The binder, an antibody Fv, covered a mostly helical surface of a polyhydroxyalkanoic acid system protein from Gammaproteobacteria. Charged side chains lined one helix, with a short strand on one side and a partly hydrophobic patch on the other. All structures and binding effects described here were computed, and none was observed experimentally.

Target sequence: MSSLCIKRQHTMAPDKLKSEVEALADKLVDKFGGSYQWEGDKIRYAYSGGVKASVACTPKDVQVDVELGMMMSMLKGKIKSEVEGYLDKHIT

Starting design: VH: EVKLVESGGGLGQPGGSLRLSCATSGFTDNDYSLNWARQPPGKALEWLGFIRSPYGFETTEYSASVKGRFTISRDNSQGILYLQMNTLRAEDSATYYCARIYYRRFDYWGQGTSVTVSS VL: DVLMTQTPLSLPVSLGDQASISCRFSQSLLDNNGNTYYEWYLQKSGQSPKLLIYKVSNRASGVPDRFSGSGSGTDFTLKISRVEAEDLGVYYCFQQLGNIYTFGGGTKLEIK

A model of the two together, with the target as the first chain:
Amino acid sequence: MSSLCIKRQHTMAPDKLKSEVEALADKLVDKFGGSYQWEGDKIRYAYSGGVKASVACTPKDVQVDVELGMMMSMLKGKIKSEVEGYLDKHIT
Amino acid sequence: EVKLVESGGGLGQPGGSLRLSCATSGFTDNDYSLNWARQPPGKALEWLGFIRSPYGFETTEYSASVKGRFTISRDNSQGILYLQMNTLRAEDSATYYCARIYYRRFDYWGQGTSVTVSS
Amino acid sequence: DVLMTQTPLSLPVSLGDQASISCRFSQSLLDNNGNTYYEWYLQKSGQSPKLLIYKVSNRASGVPDRFSGSGSGTDFTLKISRVEAEDLGVYYCFQQLGNIYTFGGGTKLEIK
């Protein structure tokens, strides 16, 4: 089991931030499979092959927490880079 | 420039096999699910299946019409998507397309390659 | 299984007419997040399909605002407010419920 926590500040309106984080969740489904759902201002994503993630949106920041199972732990660096790259590109 | 180019179409016999290829360029294959679809002459588009990225362990899903007969695979180092078509039937005659999904929708398609299965 | 019916199969129009195309499904496409992953594609003669509308009502980049998508649950509509010659071709609805995807039967938009 490995984990990641990635946090970024933002100045985005709530609807725009939620749209961008939902696009991140859609990208995860395209790449790995699995599913996600909103729980208030948080997305919960799960893929049974060993990826769980949550994306929490607040007025000032967004936080992505990822838990990786045994098989996916070897991809931790790549997953971190992908999430950081997405956030840096899309969260302002 | 994103490109998808199908090849390997031609004449097949009922019960025989064909393998189609889709050459991909202009993007990092490792980041995308890739799909096959077909269109019989004068008929509607039909989705056939997809293969997930390496991050999804290249797992596959198939439509009922081809499940058990067709196999999708990929060679990301060469940028090639494959469709292995076994136990061919006349109803498999169609133009075959490869396509990329991005954000849950098809954004790029190939030009198609034609397959004809006749007795 | 999600069954779908796209109507009409052929839609003859004059240029400048309004056009309306429908898809109906055997079950709701609404997911737990309130999203519906439902698209419209246009295939012009001799070409591959191109995306027009995604998630029911969002126009893809470069798609004119005379195209609009609407609907929810089981019933969805594409409208073209003023048909132009470049709009002629075959329109397909497309759904992504679960891991099995489906195109509609197509609607040929053609000149009367």

Numbering is sequential along each chain. Binder residues carry VH or VL, and unprefixed residues belong to the target. The starting design served as the first baseline.

Once VH S33->P + VH S53->P + VH Y55->L was adopted, predicted binding became far tighter. The serines had hydrogen-bonded to the backbone of D30 and K31, whereas the prolines packed against those residues. Leucine kept tyrosine's contacts with F32, L75 and K78. Stiffer loops and a compact hydrophobic side chain may have suited this surface, although their contributions were not separated. This became the baseline.

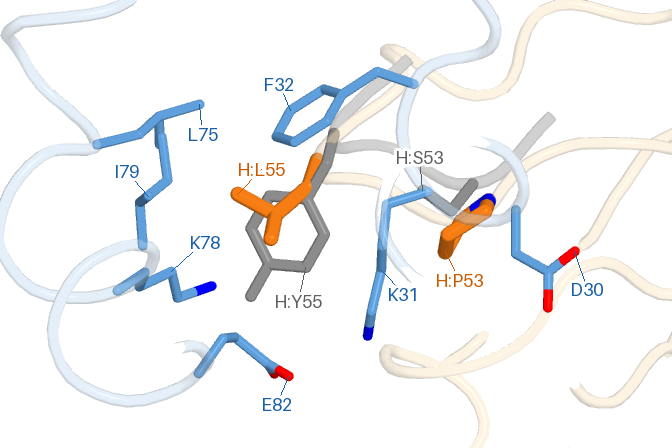
VH Y55->L and VH S53->P near K31, F32, L75 and K78, with old side chains gray, new ones orange and target residues blue. These views use one predicted model apiece and draw its polar contacts as dashes; the text follows the consensus of the predictions, so the two can differ.

Following VH D31->N + VH R104->H + VL N33->Y, the target was predicted to be bound far worse, and no reliable pose emerged. VH D31 had formed a salt bridge with K31, VH R104 another with D26, and VL N33 had hydrogen-bonded to the backbone of Y36 and W38. Lost charge pairing or added bulk could have been responsible.

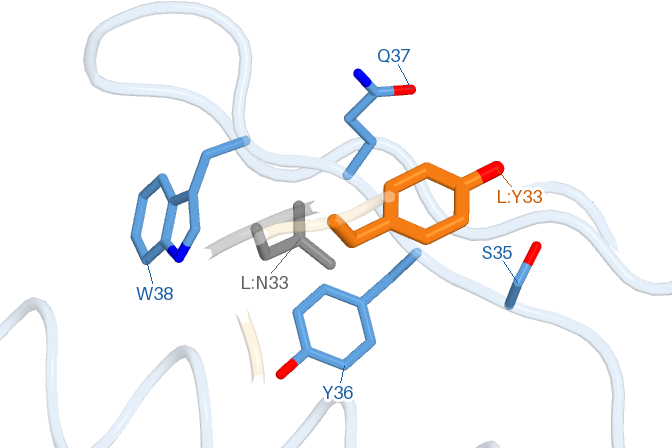
VL N33->Y near Y36, Q37 and W38, laid onto the baseline pose.

With VH D31->E + VH P33->Q + VH Y103->I, modelled recognition deteriorated. Glutamate lacked the salt bridge to K31, glutamine only grazed D30, and isoleucine kept the helix contacts but lost Y86. The VH R104 salt bridge to D26 also disappeared, and new contacts elsewhere apparently did not compensate.

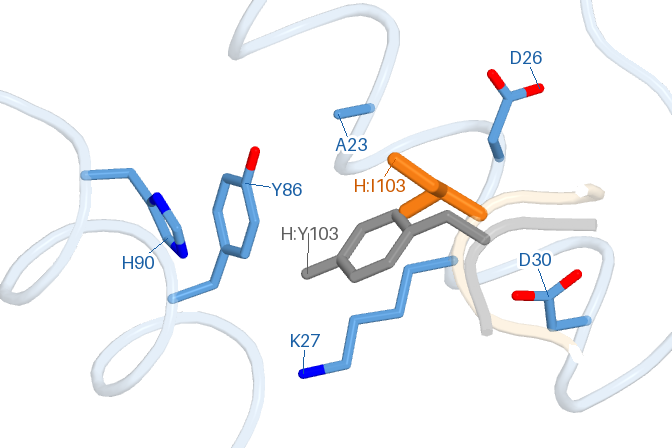
VH Y103->I near A23, D26, K27 and Y86.

The VH R52->V + VL N33->E + VL Y37->G variant was predicted to bind far more loosely and could not be placed with confidence. It removed an arginine resting on F32, an asparagine bonded to the strand's backbone, and a tyrosine bonded to D26 and Y36. No single loss could be blamed.

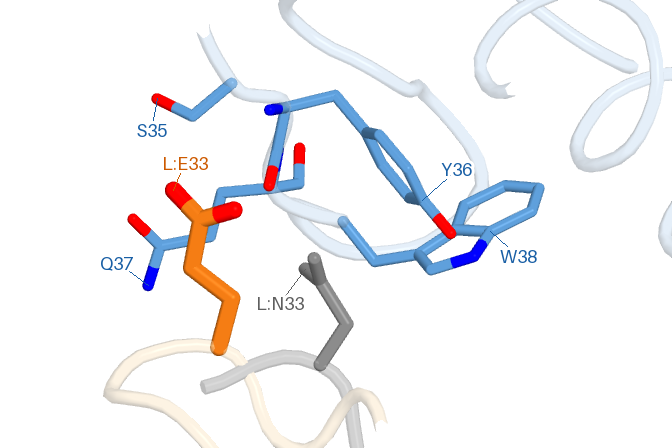
VL N33->E near Y36, Q37 and W38, superimposed on the baseline pose.

After VH L55->I + VH G56->A, computed binding was worse than the baseline's. Isoleucine additionally reached I79 and alanine touched F32, but glycine's backbone hydrogen bond to K31 vanished. The extra packing may have come at the cost of a loop shape that glycine allowed.

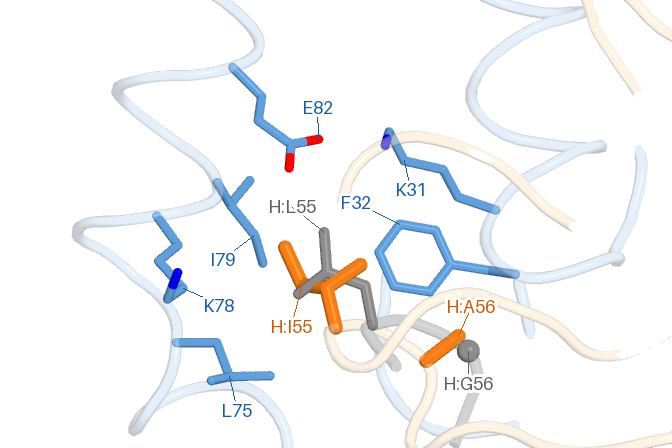
VH L55->I and VH G56->A near K31, F32, L75 and I79.

When VH Y103->E + VL Y37->S was made, predicted recognition improved. Glutamate gave up Y86 but formed a salt bridge with K27 and kept the backbone bond to D30. Serine lost tyrosine's bonds to D26 and Y36, while VH R104 gained one to Y36. Either the new charge pair or the freed space might have helped. Both replacements entered the baseline.

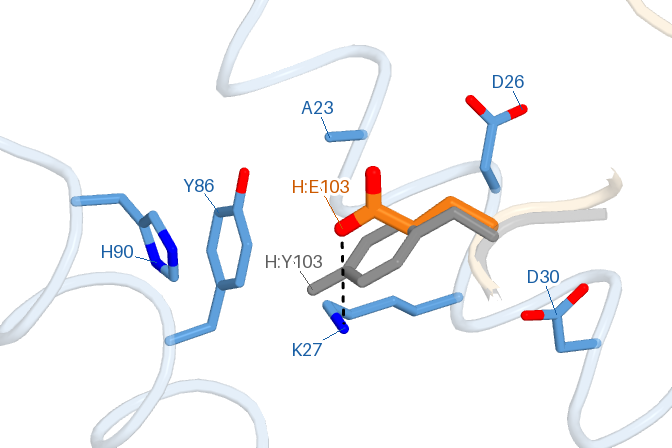
VH Y103->E near A23, D26, K27 and D30.

Once VH P33->S + VL N32->S was introduced, the modelled binder held the target far more loosely. At VH 33, packing on D30 gave way to a hydrogen bond with its backbone, and VH D31 lost its salt bridge. VL 32 made no lasting contact in either form, so suspicion fell on losing the proline.

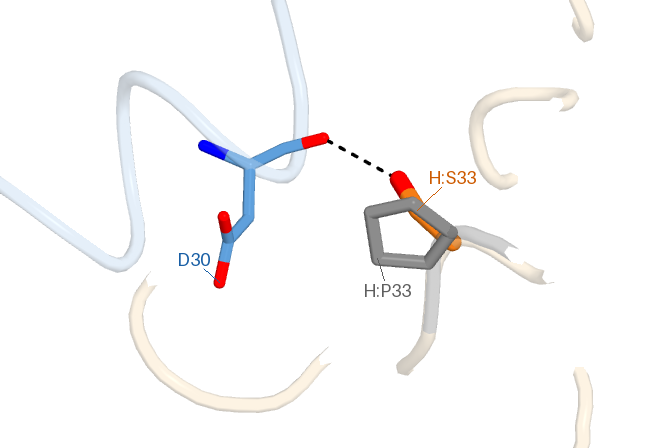
VH P33->S beside D30.

Following VH D31->E, the target was expected to be bound about as well as before. The longer acid kept the backbone bond to K31 and stayed near the like-charged E82, but lost the K31 salt bridge. That bridge therefore seemed dispensable, and the baseline stood.

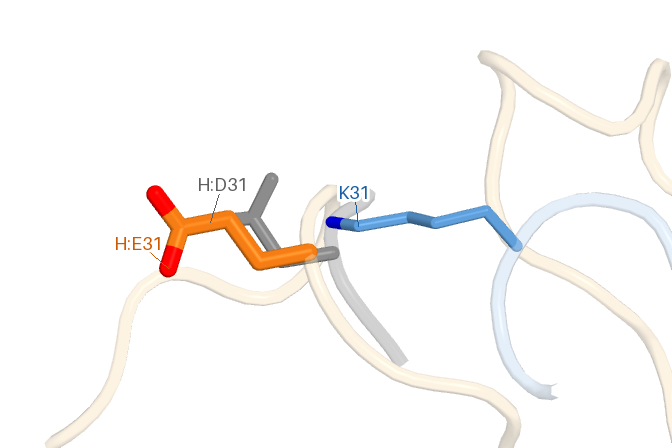
VH D31->E beside K31.

With VH L55->R, predicted recognition declined. Arginine gained a salt bridge to E82 but abandoned F32 and L75 and brought positive charge near K31 and K78. The bonds from VH D31 and VH G56 to K31 also broke. One charge pair apparently could not replace hydrophobic packing between two lysines.

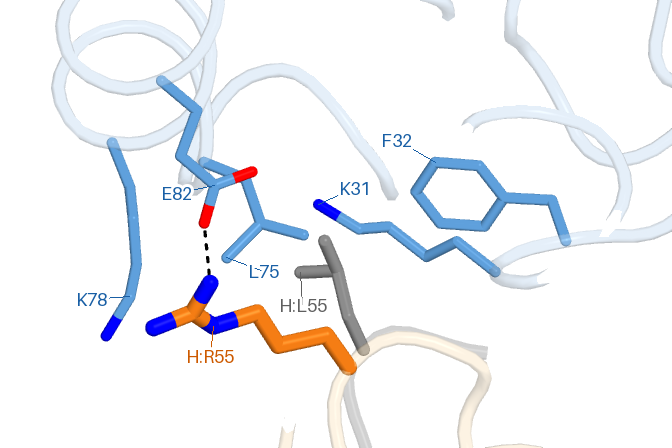
VH L55->R among K31, F32, L75, K78 and E82.

The VH P53->S + VH L55->I variant bound far more loosely in the prediction. Serine lost proline's packing on K31, isoleucine no longer reached K78, and the VH G56 backbone bond was lost. Both variants with isoleucine here had now fared worse, though neither tested it alone.

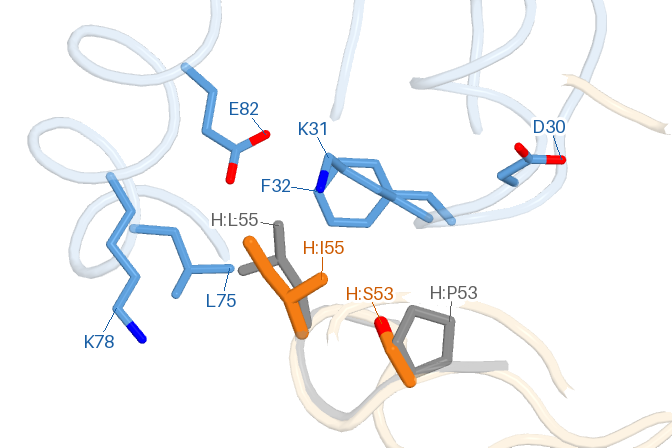
VH L55->I and VH P53->S near K31, F32, L75 and K78.

After VH I101->L, computed binding fell far below the baseline's. Leucine packed on D30, which isoleucine had merely brushed, yet VH D31 and VH G56 lost their bonds to K31. The differently branched side chain may have nudged the helix away from the neighboring loops.

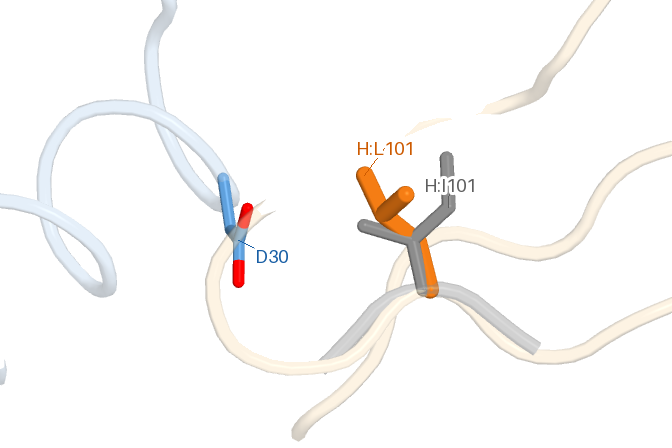
VH I101->L beside D30.

When VH P33->S was made alone, modelled recognition deteriorated sharply. Serine again traded packing on D30 for a hydrogen bond. The VH D31 salt bridge and the VH R104 bond to Y36 disappeared too, but both had been lost harmlessly with VH D31->E. Proline's packing or rigidity was the likelier explanation.

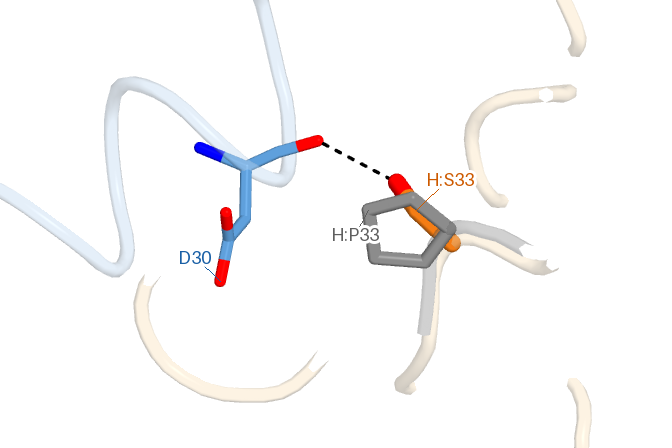
VH P33->S next to D30.

Once VH P33->S + VH L55->Y + VH E103->Y was adopted, predicted binding became far looser. Serine bonded to D30 as before, VH Y55 exchanged L75 for a hydrogen bond to E82, and VH Y103 regained Y86 without the K27 salt bridge. Since serine alone had caused a large drop, the tyrosines could not be judged.

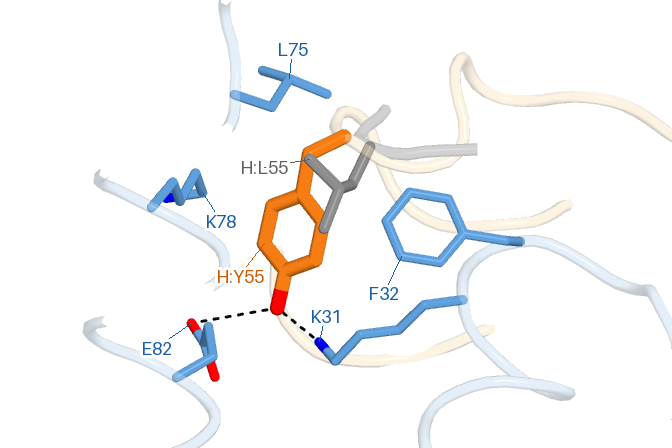
VH L55->Y near F32, L75, K78 and E82.

Following VH P33->V + VH F57->I + VL K55->G, the target was predicted to be bound much worse. Valine still packed on D30, and isoleucine kept M72 and added Y47. Glycine, however, gave up lysine's salt bridges to E22 and D26 and its bond to Y36. Leaving those acids without the lysine was a plausible cost, though valine also lacked proline's rigidity.

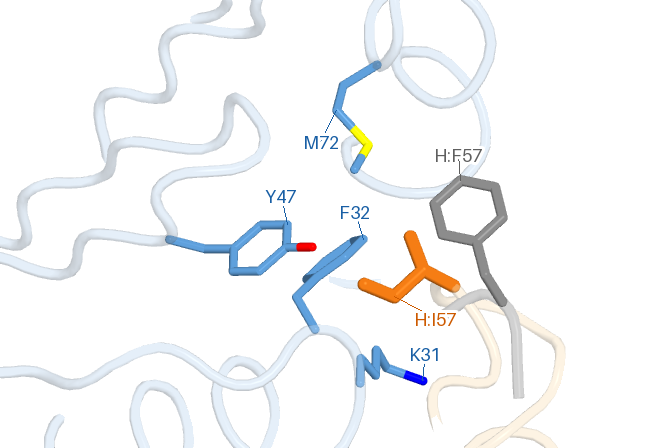
VH F57->I near F32, Y47 and M72.

With VL N35->D, computed recognition continued essentially unaltered. Asparagine had packed on S35, whereas aspartate only skimmed S35 and Y36. This edge contact seemed to matter little, and the baseline was retained.

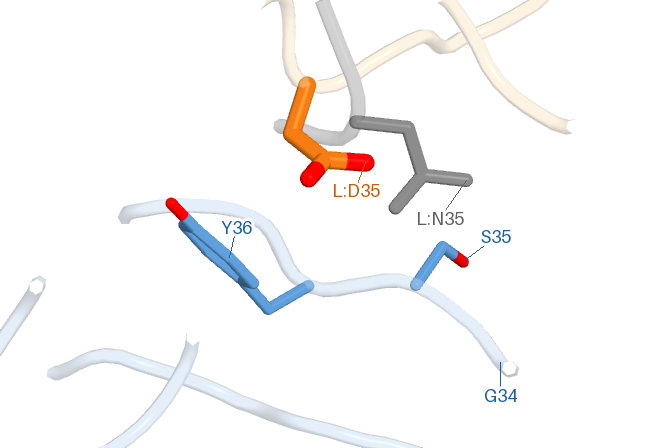
VL N35->D near G34, S35 and Y36.

The VH E103->R variant was predicted to bind more tightly. Arginine lost contact with K27, including the salt bridge, while keeping the packing on A23 and D26 and the backbone bond to D30. Positive charge may have suited the acidic D26 and D30, but no new contact explained the gain. This became the baseline.

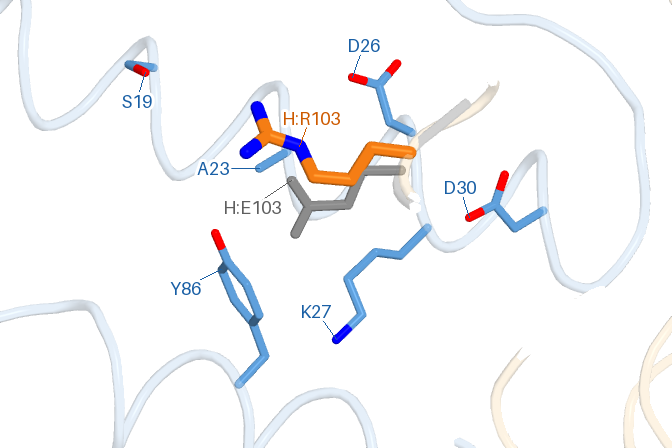
VH E103->R near A23, D26, K27 and D30.

After VH R52->I + VH P53->D, modelled binding was far worse, with no dependable pose. Arginine had packed on F32 and proline on K31. Both variants replacing VH R52 had lost their pose, but each carried other replacements, so its role remained uncertain.

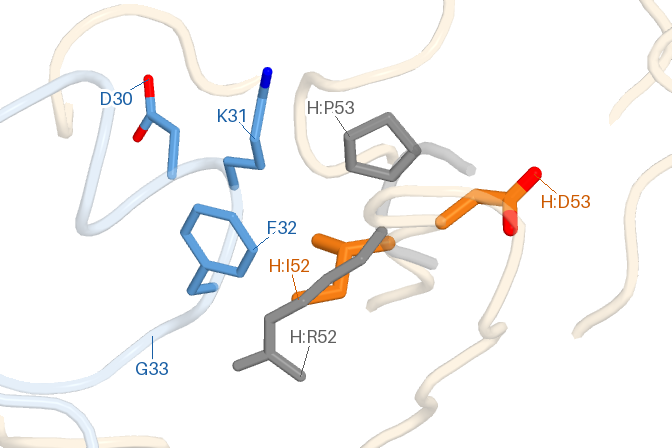
VH R52->I and VH P53->D near D30, K31, F32 and G33.

The best design was thus the VH E103->R variant, with a confidently modelled interface and far better predicted binding than the start. Overall it carried VH S33->P + VH S53->P + VH Y55->L + VH Y103->R + VL Y37->S.

Final design: VH: EVKLVESGGGLGQPGGSLRLSCATSGFTDNDYPLNWARQPPGKALEWLGFIRPPLGFETTEYSASVKGRFTISRDNSQGILYLQMNTLRAEDSATYYCARIYRRRFDYWGQGTSVTVSS VL: DVLMTQTPLSLPVSLGDQASISCRFSQSLLDNNGNTSYEWYLQKSGQSPKLLIYKVSNRASGVPDRFSGSGSGTDFTLKISRVEAEDLGVYYCFQQLGNIYTFGGGTKLEIK

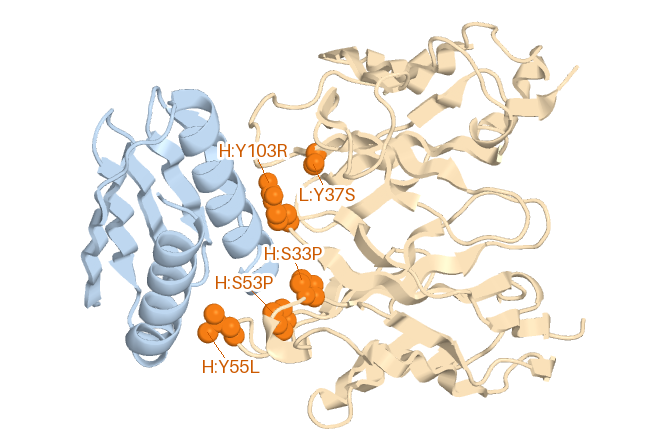
The final complex, with target pale blue, binder pale orange and side chains that differ from the start as orange spheres.

The predictions favored close packing on D30 and K31, with proline at VH 33 and, less directly established, at VH 53. Around F32, M72 and L75, they favored hydrophobic cover from VH L55 and VH F57, with VH R52 also resting on F32. Along the helix's acidic stretch they favored positive side chains: VH R104 paired with D26, VL K55 paired with E22 and D26, and arginine did better than glutamate at VH 103. Of these three positions, only VH 103 was tested alone.

The modelled target tolerated acidic replacements at VH 31 and VL 35. The replacements to avoid were serine at VH 33, arginine at VH 55 and leucine at VH 101. Each made a new contact yet lowered predicted binding, probably by disturbing the fit around D30, K31 and F32.